Q: How can a nanobody hold a surface where greasy side chains sit right beside charged and polar ones? The target is a PsbP C-terminal domain-containing protein from an unclassified Elusimicrobiota bacterium.
Target sequence: MNGNEQLEGTLYTNLAFKFSIRFPEGWKVKDGDGENVVKHAFGPTRGAMNVSIAHPDEERLRALGPDSLEEALNLLMESSVHSLVLQLAGEVVSQSLGVVNGMPAAYCQVNAVHLDHATGRTPMVFQQILCYKHGLIYMVTAAVRAEDMKFFDAAIKESFASFTVSD
Starting nanobody: QVQLQESGGGLVQAGGSLRLSCAASGRTFLIFAMGWFRQAPGKEREFVAAINLLLGTTNYADSVKGRFTISRDNAKNTVYLQMNSLKPEDTAVYYCAAALGPRKASYFDYWGQGTQVTVSS

Co-folded model of the target and the binder:
């Protein structure tokens, strides 16, 4: 039993990485099963949400030369988007800076198509927020079918808004 | 202002292994991602694997997941592609590519000249 993690319903707290998030109600919360994926939640009809942690190359970030946290977040999100597009064969819809629970954060949306020989093409929407704190990159990624966005948009937004990294 | 040199290609039997290397020189501190692409005769060039040098994350094409591993040597500006359980359909010219600074998504700015990998049955 690891004392660094707590789960009450869909409210997940990680004391080692100093974050918490409330996943959408009714989604099944599981341990992450990929590199750097800490926690995963699964909803109906291919809905998914995860938290992943990256250790950035801080020397390389400094060499790129950001003069502010906002510039650093832009660079980090552009780098994350590059990887997401490669992974998903996707298309960037939007990218912006904002605030999540008082933390500066970056946001993106990437659209992609899941291909299944039996059911054909399934348009998907991926959304990610990215925060930089404690020398770590926190990425929260949500994925749903494009046709399901109207049903899950509010729950996903509430989950993103619940994301907190403590001091 | 960045040069890429591939090495490690060759002929190998199916089920065998090869390790490709790509050494970067020039303004390497600006490289934020490196990757491998391949092109078989008569086919379009396809993505194989990439490493994000800024985030430390890796990406793989579905056709190579579990068989290929991309890695880097932090003491040198070199990335490696370890290719295991090779199949005849992996036969291709493998190209190293580099992206300088975060750029428009999925772009790589610099390319090596390629190294041939041939997998015999």
């Amino acid at each position: 039993m690891n004392g660094n993690e707590q789960l009450e319903g869909t409210l997940y707290t990680n004391l080692a990485f100093k974050f918490s998030i409330r996943f959408p109600e009714g989604w099944k919360v599981k341990d992450g099963d990929g590199e750097n994926v800490v926690k995963h939640a699964f909803g109906p009809t291919r809905g998914a949400m995860n938290v992943s942690i990256a250790h950035p190359d801080e020397e390389r970030l400094r060499a790129l030369g950001p003069d502010s946290l906002e510039e650093a977040l832009n660079l980090l999100m552009e780098s994350s988007v590059h990887s997401l597009v490669l992974q998903l064969a996707g298309e960037v819809v939007s990218q912006s800076l904002g605030v999540v629970n008082g933390m500066p954060a970056a946001y993106c949306q990437v659209n992609a198509v899941h291909l299944d020989h039996a059911t054909g093409r399934t348009p998907m929407v991926f959304q990610q927020i990215l925060c930089y704190k404690h020398g770590l990159i926190y990425m929260v990624t949500a994925a749903v079918r494009a046709e399901d966005m109207k049903f899950f948009d509010a729950a996903i937004k509430e989950s993103f808004a619940s994301f907190t990294v403590s001091d | 202002q960045v040069q890429l040199q591939e090495s490690g290609g060759g002929l190998v039997q199916a089920g065998g292994s090869l390790r490709l290397s790509c050494a970067a020189s020039g303004r390497t501190f600006l490289i934020f991602a490196m990757g491998w692409f391949r092109q078989a005769p008569g086919k379009e060039r396809e993505f194989v694997a990439a490493i994000n040098l800024l985030l430390g994350t890796t990406n793989y094409a579905d056709s190579v997941k579990g068989r290929f591993t991309i890695s880097r040597d932090n003491a040198k500006n070199t990335v490696y592609l370890q290719m295991n359980s090779l199949k005849p359909e992996d036969t291709a010219v493998y190209y190293c590519a580099a992206a300088l600074g975060p750029r428009k998504a999925s772009y790589f700015d610099y390319w090596g000249q390629g190294t041939q990998v041939t997998v015999s049955s």
What chemical problem does this site pose?

A: The binder has to bury oil without stranding charge. The target's helices offer L61, L64, L76, V85 and L86, but also R60, E78, H82 and a run of serines, S79, S80 and S83. A nearby loop adds D57. In the modelled starting complex, the binder's CDR2 does much of the work: L54 and L55 lie against the target while N52 hydrogen-bonds to S79 and S83. CDR1 and CDR3 grip on either side. Every structure and every binding outcome discussed here is a computer prediction; none has been measured at the bench.

Q: Take CDR3 first. What happens to binding of the target when the binder carries R103S, which swaps a long, positive side chain for a small polar one?

A: Binding probably stays level, so the starting design remains the best design so far. The binder's R103 has no steady partner on the target, and S103 only grazes the target's E78. Elsewhere, the model loses the salt bridge between the binder's R72 and the target's D57, while the binder's N59 and S106 gain contacts with Q87 and V85. With so little resting on R103 here, a small change in binding is plausible.

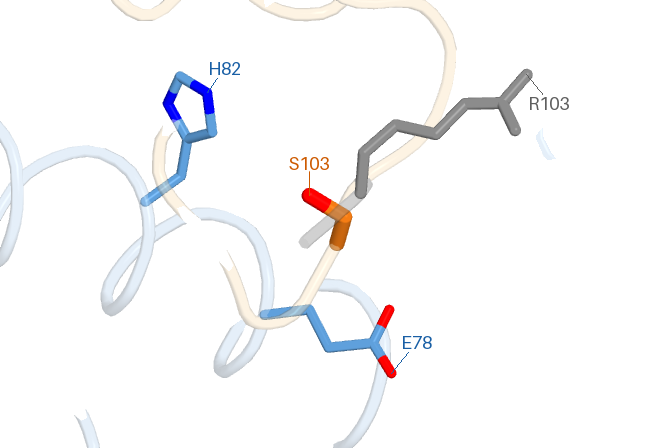
The R103S mutation in close-up, with the old side chain in gray, the new one in orange and the target's E78 and H82 in blue. Dashes in these pictures mark polar contacts in a single prediction; the text counts only contacts that most of the models share.

Q: Now the middle of CDR2. Does the L54N variant, which puts a polar amide in place of a greasy side chain, represent an improvement in binding to the target?

A: No, a regression, and a large one by prediction; L54 stays. In the best design so far, the binder's L54 packs against the target's R60, L61 and L76, and its backbone hydrogen-bonds with the backbone of D57. With N54 the model no longer settles on a reliable placement, so no new contacts can be read. The likely reason is that a polar amide is a poor substitute for leucine beside the target's own leucines.

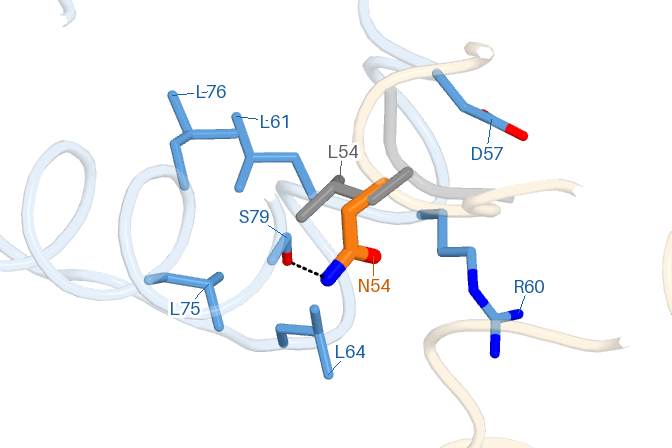
The L54N mutation, shown with target residues including D57, R60, L61 and L76.

Q: With L54S, L55Y and F108E together, two mutations in CDR2 and one in CDR3, is binding to the target tightened or loosened?

A: Loosened, by the look of it, and severely; the best design so far is unchanged. Before the change, the binder's L54 covers R60, L61 and L76, L55 packs on S79, S80 and I137, and F108 lies against H82 and L86. The variant has no trustworthy predicted pose. Swapping two greasy side chains for a small polar one and an acid probably costs hydrophobic contact, but the three mutations came together and the blame can't be divided.

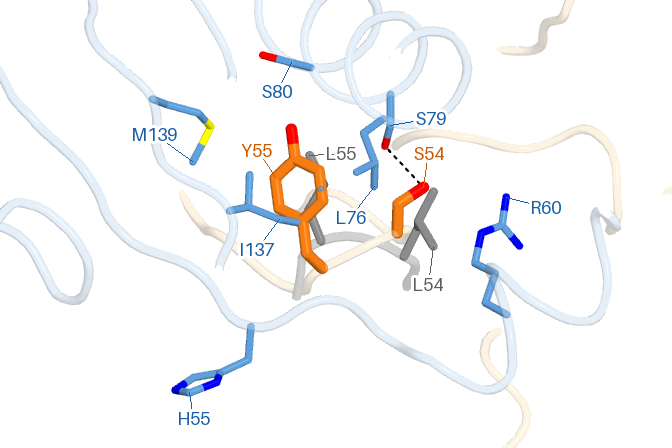
The L54S and L55Y mutations, shown with target residues including R60, L76, S80 and I137.

Q: What happens to binding of the target when the binder carries L54K, which keeps a long side chain at this CDR2 position but ends it in a positive charge?

A: Binding probably deteriorates, again by a wide margin, and L54 is kept. The leucine's contacts with the target's R60, L61 and L76 have no dependable replacement, because the predicted pose is itself unreliable. A likely factor is charge: lysine brings a positive group to a spot next to the target's positive R60 and its leucines.

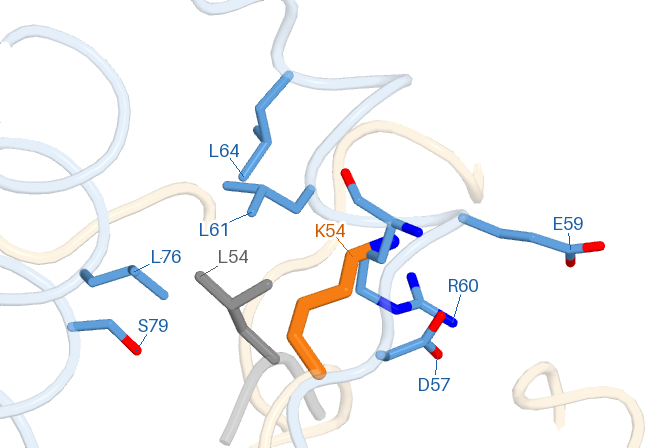
The L54K mutation laid onto the earlier design's pose, with target residues including D57, R60, L61 and L76.

Q: Does the G101N variant, which gives a bare CDR3 glycine a polar side chain, represent an improvement in binding to the target?

A: Yes, an improvement, according to the predictions, and N101 is carried forward in the new best design so far. The direct contacts don't explain it: the binder's G101 only brushes the target's L64, and N101 makes no steady contact at all. The binder's N59 now packs on Q87, and S106 on V85 and L86. Much the same gains appeared with R103S, where binding stayed level, so they are not a sufficient explanation either.

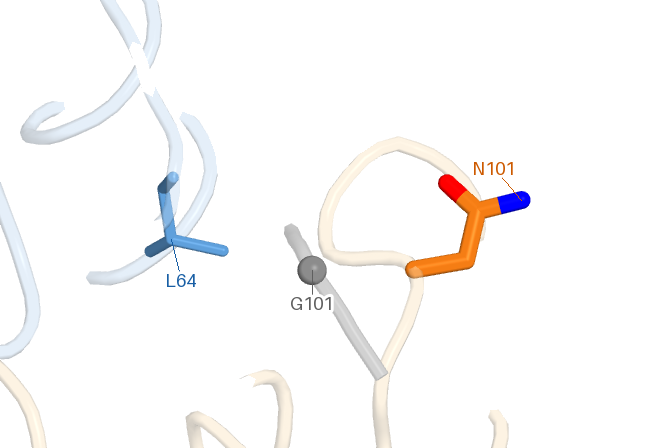
The G101N mutation, shown with the target's L64.

Q: With L55I in CDR2, one greasy side chain exchanged for another of the same size, is binding to the target tightened or loosened?

A: Seemingly neither, so L55 stays in the best design so far. The binder's L55 packs on the target's S79 and S80; I55 packs on S80 and I137. The level prediction fits the chemistry, since the two side chains are equally greasy and differ only in where they branch.

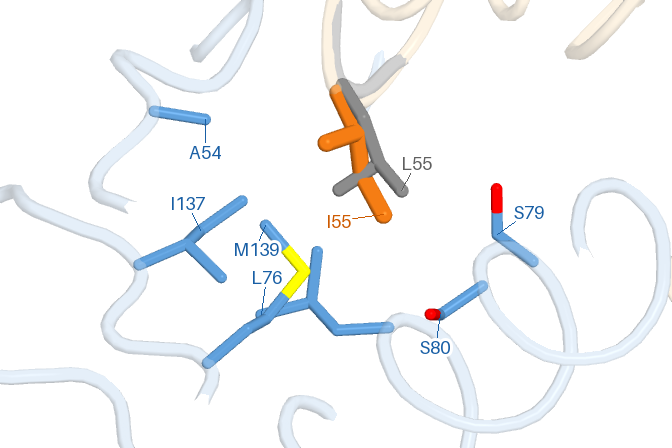
The L55I mutation, shown with target residues including S79, S80 and I137.

Q: What happens to binding of the target when the binder carries T28Y in CDR1 with N52H and N59W in CDR2?

A: Binding probably deteriorates greatly, and none of the three is kept. The binder's T28 loses its backbone hydrogen bond to the target's R60, with Y28 only grazing that residue. H52 keeps a hydrogen bond to the backbone of S79 but loses those that N52 made to the side chains of S79 and S83. W59 does spread over S83, L86 and Q87, where N59 packed on Q87 alone. Contacts from the binder's F32, F47 and A105 also disappear. The extra aromatic surface probably doesn't repay the lost contacts, though no single mutation can be blamed.

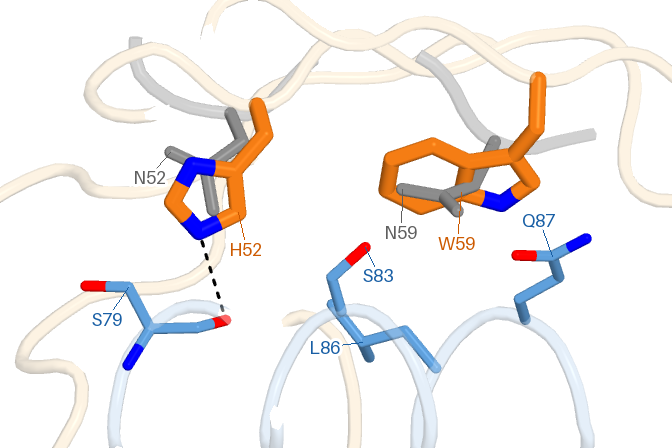
The N52H and N59W mutations, shown with the target's S79, S83, L86 and Q87.

Q: Does the variant with L54G and N59D in CDR2 and A105G in CDR3 represent an improvement in binding to the target?

A: No, a regression, predicted to be large; the best design so far stands. There, the binder's L54 packs on the target's R60, L61, L64 and L76, N59 on Q87, and A105 on V85. The variant's pose is too uncertain to show what replaces them. Glycine has no side chain to fill leucine's place, which probably hurts, but the other two mutations may contribute.

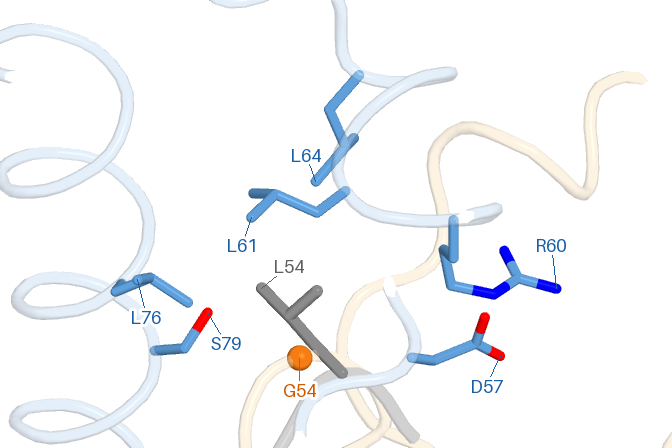
The L54G mutation, shown with target residues including D57, R60, L61, L64 and L76.

Q: With F29Y in CDR1, which adds a hydroxyl to an aromatic ring, is binding to the target tightened or loosened?

A: Seemingly neither, and F29 is retained. The binder's F29 lightly touches the target's R60 and A63, and Y29 packs on A63. Both side chains offer an aromatic ring of similar size, which probably accounts for the level prediction.

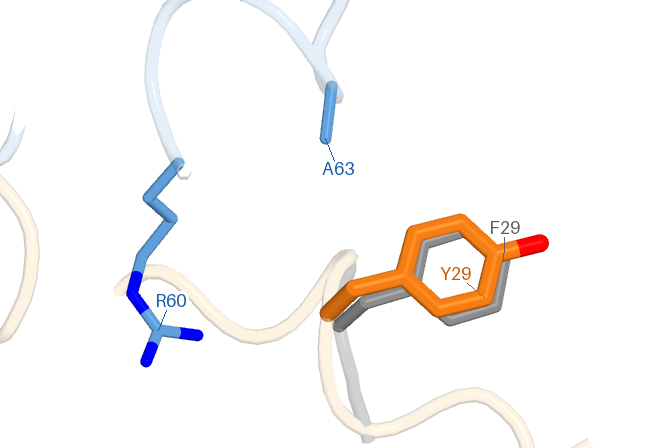
The F29Y mutation, shown with the target's R60 and A63.

Q: Return to R103S in CDR3, this time on the design that carries N101. What happens to binding of the target?

A: Binding probably improves, and S103 joins N101 in the new best design so far. The contacts point the other way: in this background the binder's R103 packs on the target's E78 and forms a salt bridge with it, while S103 merely grazes E78. Losing an attraction between opposite charges should not help by itself, so the contacts leave the gain unexplained. The same mutation was level on the starting design, so its effect seems to depend on its surroundings.

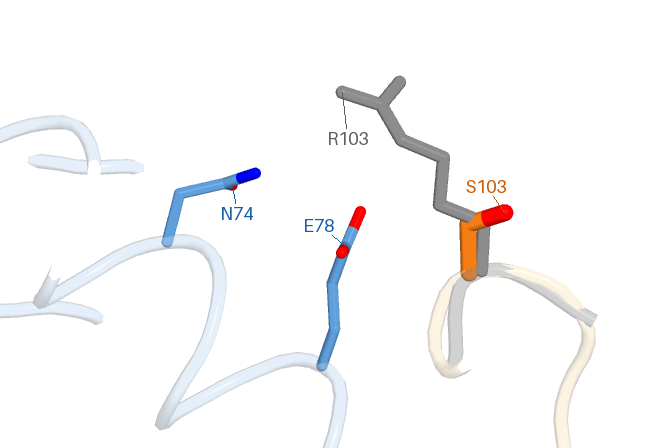
The R103S mutation on the N101 design, shown with the target's N74 and E78.

Q: Does the variant with G56N in CDR2 and K104S and S106G in CDR3 represent an improvement in binding to the target?

A: No; binding is predicted to be neither better nor worse, and the three mutations are set aside. The binder's G56 only skims the target's E35 and N36, whereas the N56 side chain hydrogen-bonds to the backbone of H55. Position 104 touches H82 lightly before and after. S106 packs on V85 and L86, but G106 makes only light contact there. The new hydrogen bond may be offset by that lost packing, though the mutations were not separated.

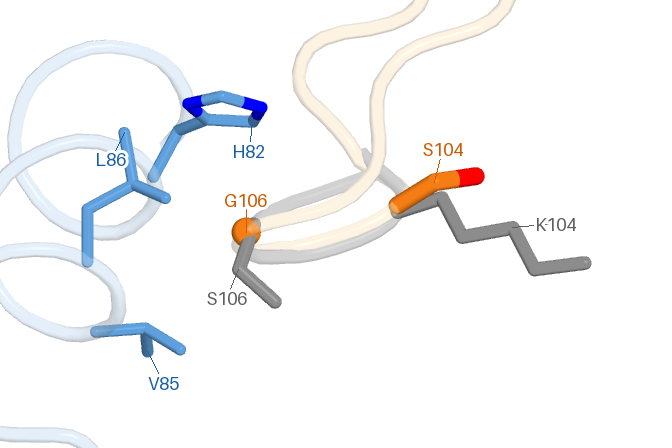
The K104S and S106G mutations, shown with the target's H82, V85 and L86.

Q: With F32I in CDR1, G56N in CDR2 and S106G in CDR3, is binding to the target tightened or loosened?

A: Tightened, by the look of it, and all three enter the new best design so far. The binder's F32 packs on the target's S79 and H82, while the smaller I32 only grazes L64 and S79. N56 again hydrogen-bonds to the backbone of H55, and G106 again touches lightly. The binder's L54 and L55 gain packing on S79, and A99 on H82, while P102 loses E78. The smaller side chain at 32 may let its neighbors settle closer, but the three mutations share any credit.

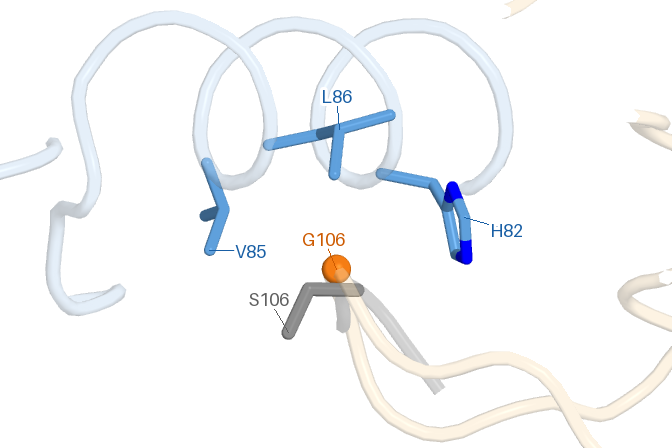
The S106G mutation in this variant, shown with the target's H82, V85 and L86.

Q: What happens to binding of the target when the binder carries I31Q in CDR1 with N52L and L53E in CDR2?

A: Binding probably deteriorates sharply, and the best design so far is unchanged. The binder's I31 loses its backbone hydrogen bond to the target's R60. L52 packs on S83 but gives up the hydrogen bonds N52 made to S79 and S83. E53 keeps L53's packing on R60 and adds a salt bridge, yet that attraction is evidently not enough to rescue the variant. The binder's Y107 also loses its backbone hydrogen bond to H82. Lost hydrogen bonding is a likely cause, with the share of each mutation unknown.

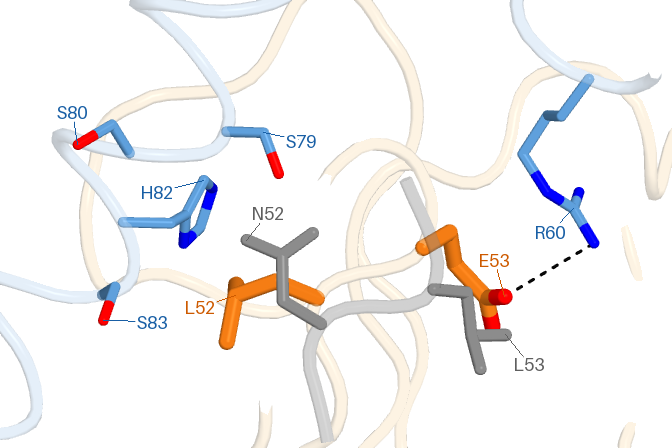
The N52L and L53E mutations, shown with target residues including R60, S79 and S83.

Q: Does the variant with L55Y in CDR2 and A99L and A105P in CDR3 represent an improvement in binding to the target?

A: No, a regression, plain but not drastic in the predictions; all three are dropped. At first sight the contacts look richer. The binder's Y55 hydrogen-bonds to the backbone of the target's L76 and packs on L76, S80, I137 and M139. L99 still packs on H82, and P105 adds V92 to V81 and V85. However, the binder's N52 loses hydrogen bonds to S79 and S83, and L54 loses R60. The added bulk may disturb those neighbors, but which mutation matters most is unresolved.

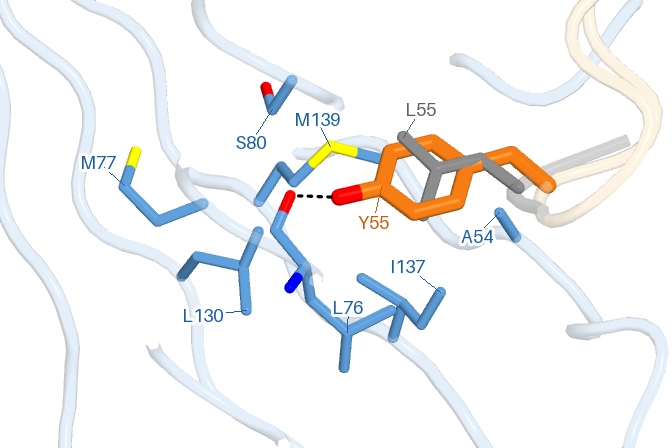
The L55Y mutation, shown with target residues including L76, S80, I137 and M139.

Q: With F29Y in CDR1, now on the design that also carries I32, N56 and G106, is binding to the target tightened or loosened?

A: Seemingly neither, so F29 remains. Both the binder's F29 and Y29 pack on the target's A63. As before, the shared aromatic ring probably explains why the computed binding hardly moves.

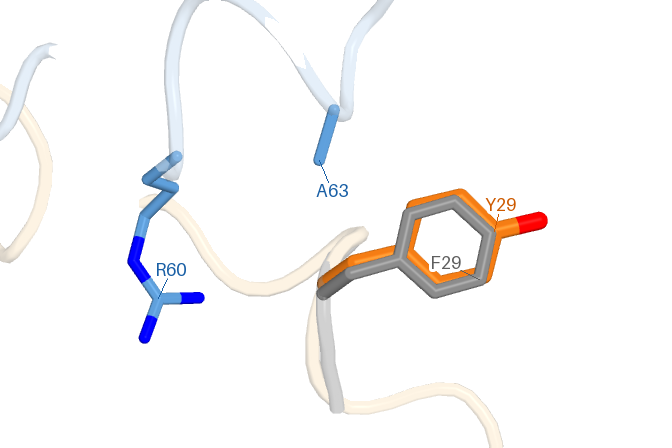
The F29Y mutation on the later design, shown with the target's R60 and A63.

Q: Which design is the overall best, and how does it compare with the start?

A: It is the one carrying F32I, G56N, G101N, R103S and S106G, predicted to bind far better than the starting nanobody. Its modelled interface is confident, and N101 now packs on the target's L64.
Final nanobody: QVQLQESGGGLVQAGGSLRLSCAASGRTFLIIAMGWFRQAPGKEREFVAAINLLLNTTNYADSVKGRFTISRDNAKNTVYLQMNSLKPEDTAVYYCAAALNPSKAGYFDYWGQGTQVTVSS

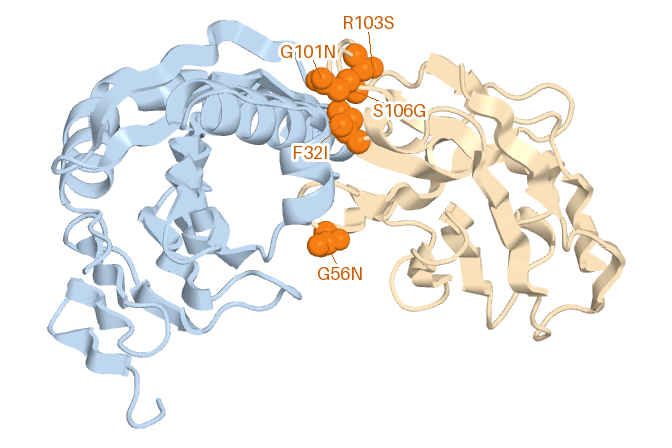
The whole final complex, with the target in pale blue, the binder in pale orange and the side chains that differ from the start as orange spheres.

Q: What, then, does this target want from a binder?

A: The predictions favor a greasy CDR2 center framed by hydrogen bonds. Position 54 matters most clearly: keep leucine against the target's R60, L61 and L76. Asparagine and lysine each fail there alone, and serine and glycine fail in groups. Position 55 accepts leucine or isoleucine, while tyrosine appears only in losing groups. Keep N52 for its hydrogen bonds to S79 and S83; histidine and leucine there both belong to far weaker variants.

Around that center, position 29 wants an aromatic ring, with or without a hydroxyl. Asparagine at 101 is favored, and serine at 103 is level or better depending on background, though the contacts explain neither gain. Asparagine at 56 offers a hydrogen bond to the backbone of H55, but it was level in one group and better in another. Isoleucine at 32 and glycine at 106 are supported only as part of a group.

Avoid putting polar or charged side chains in place of L54, and don't assume that more contact means better binding. A tryptophan at 59, a salt bridge from E53 and a tyrosine at 55 all add contacts, yet each sits in a variant predicted to bind worse.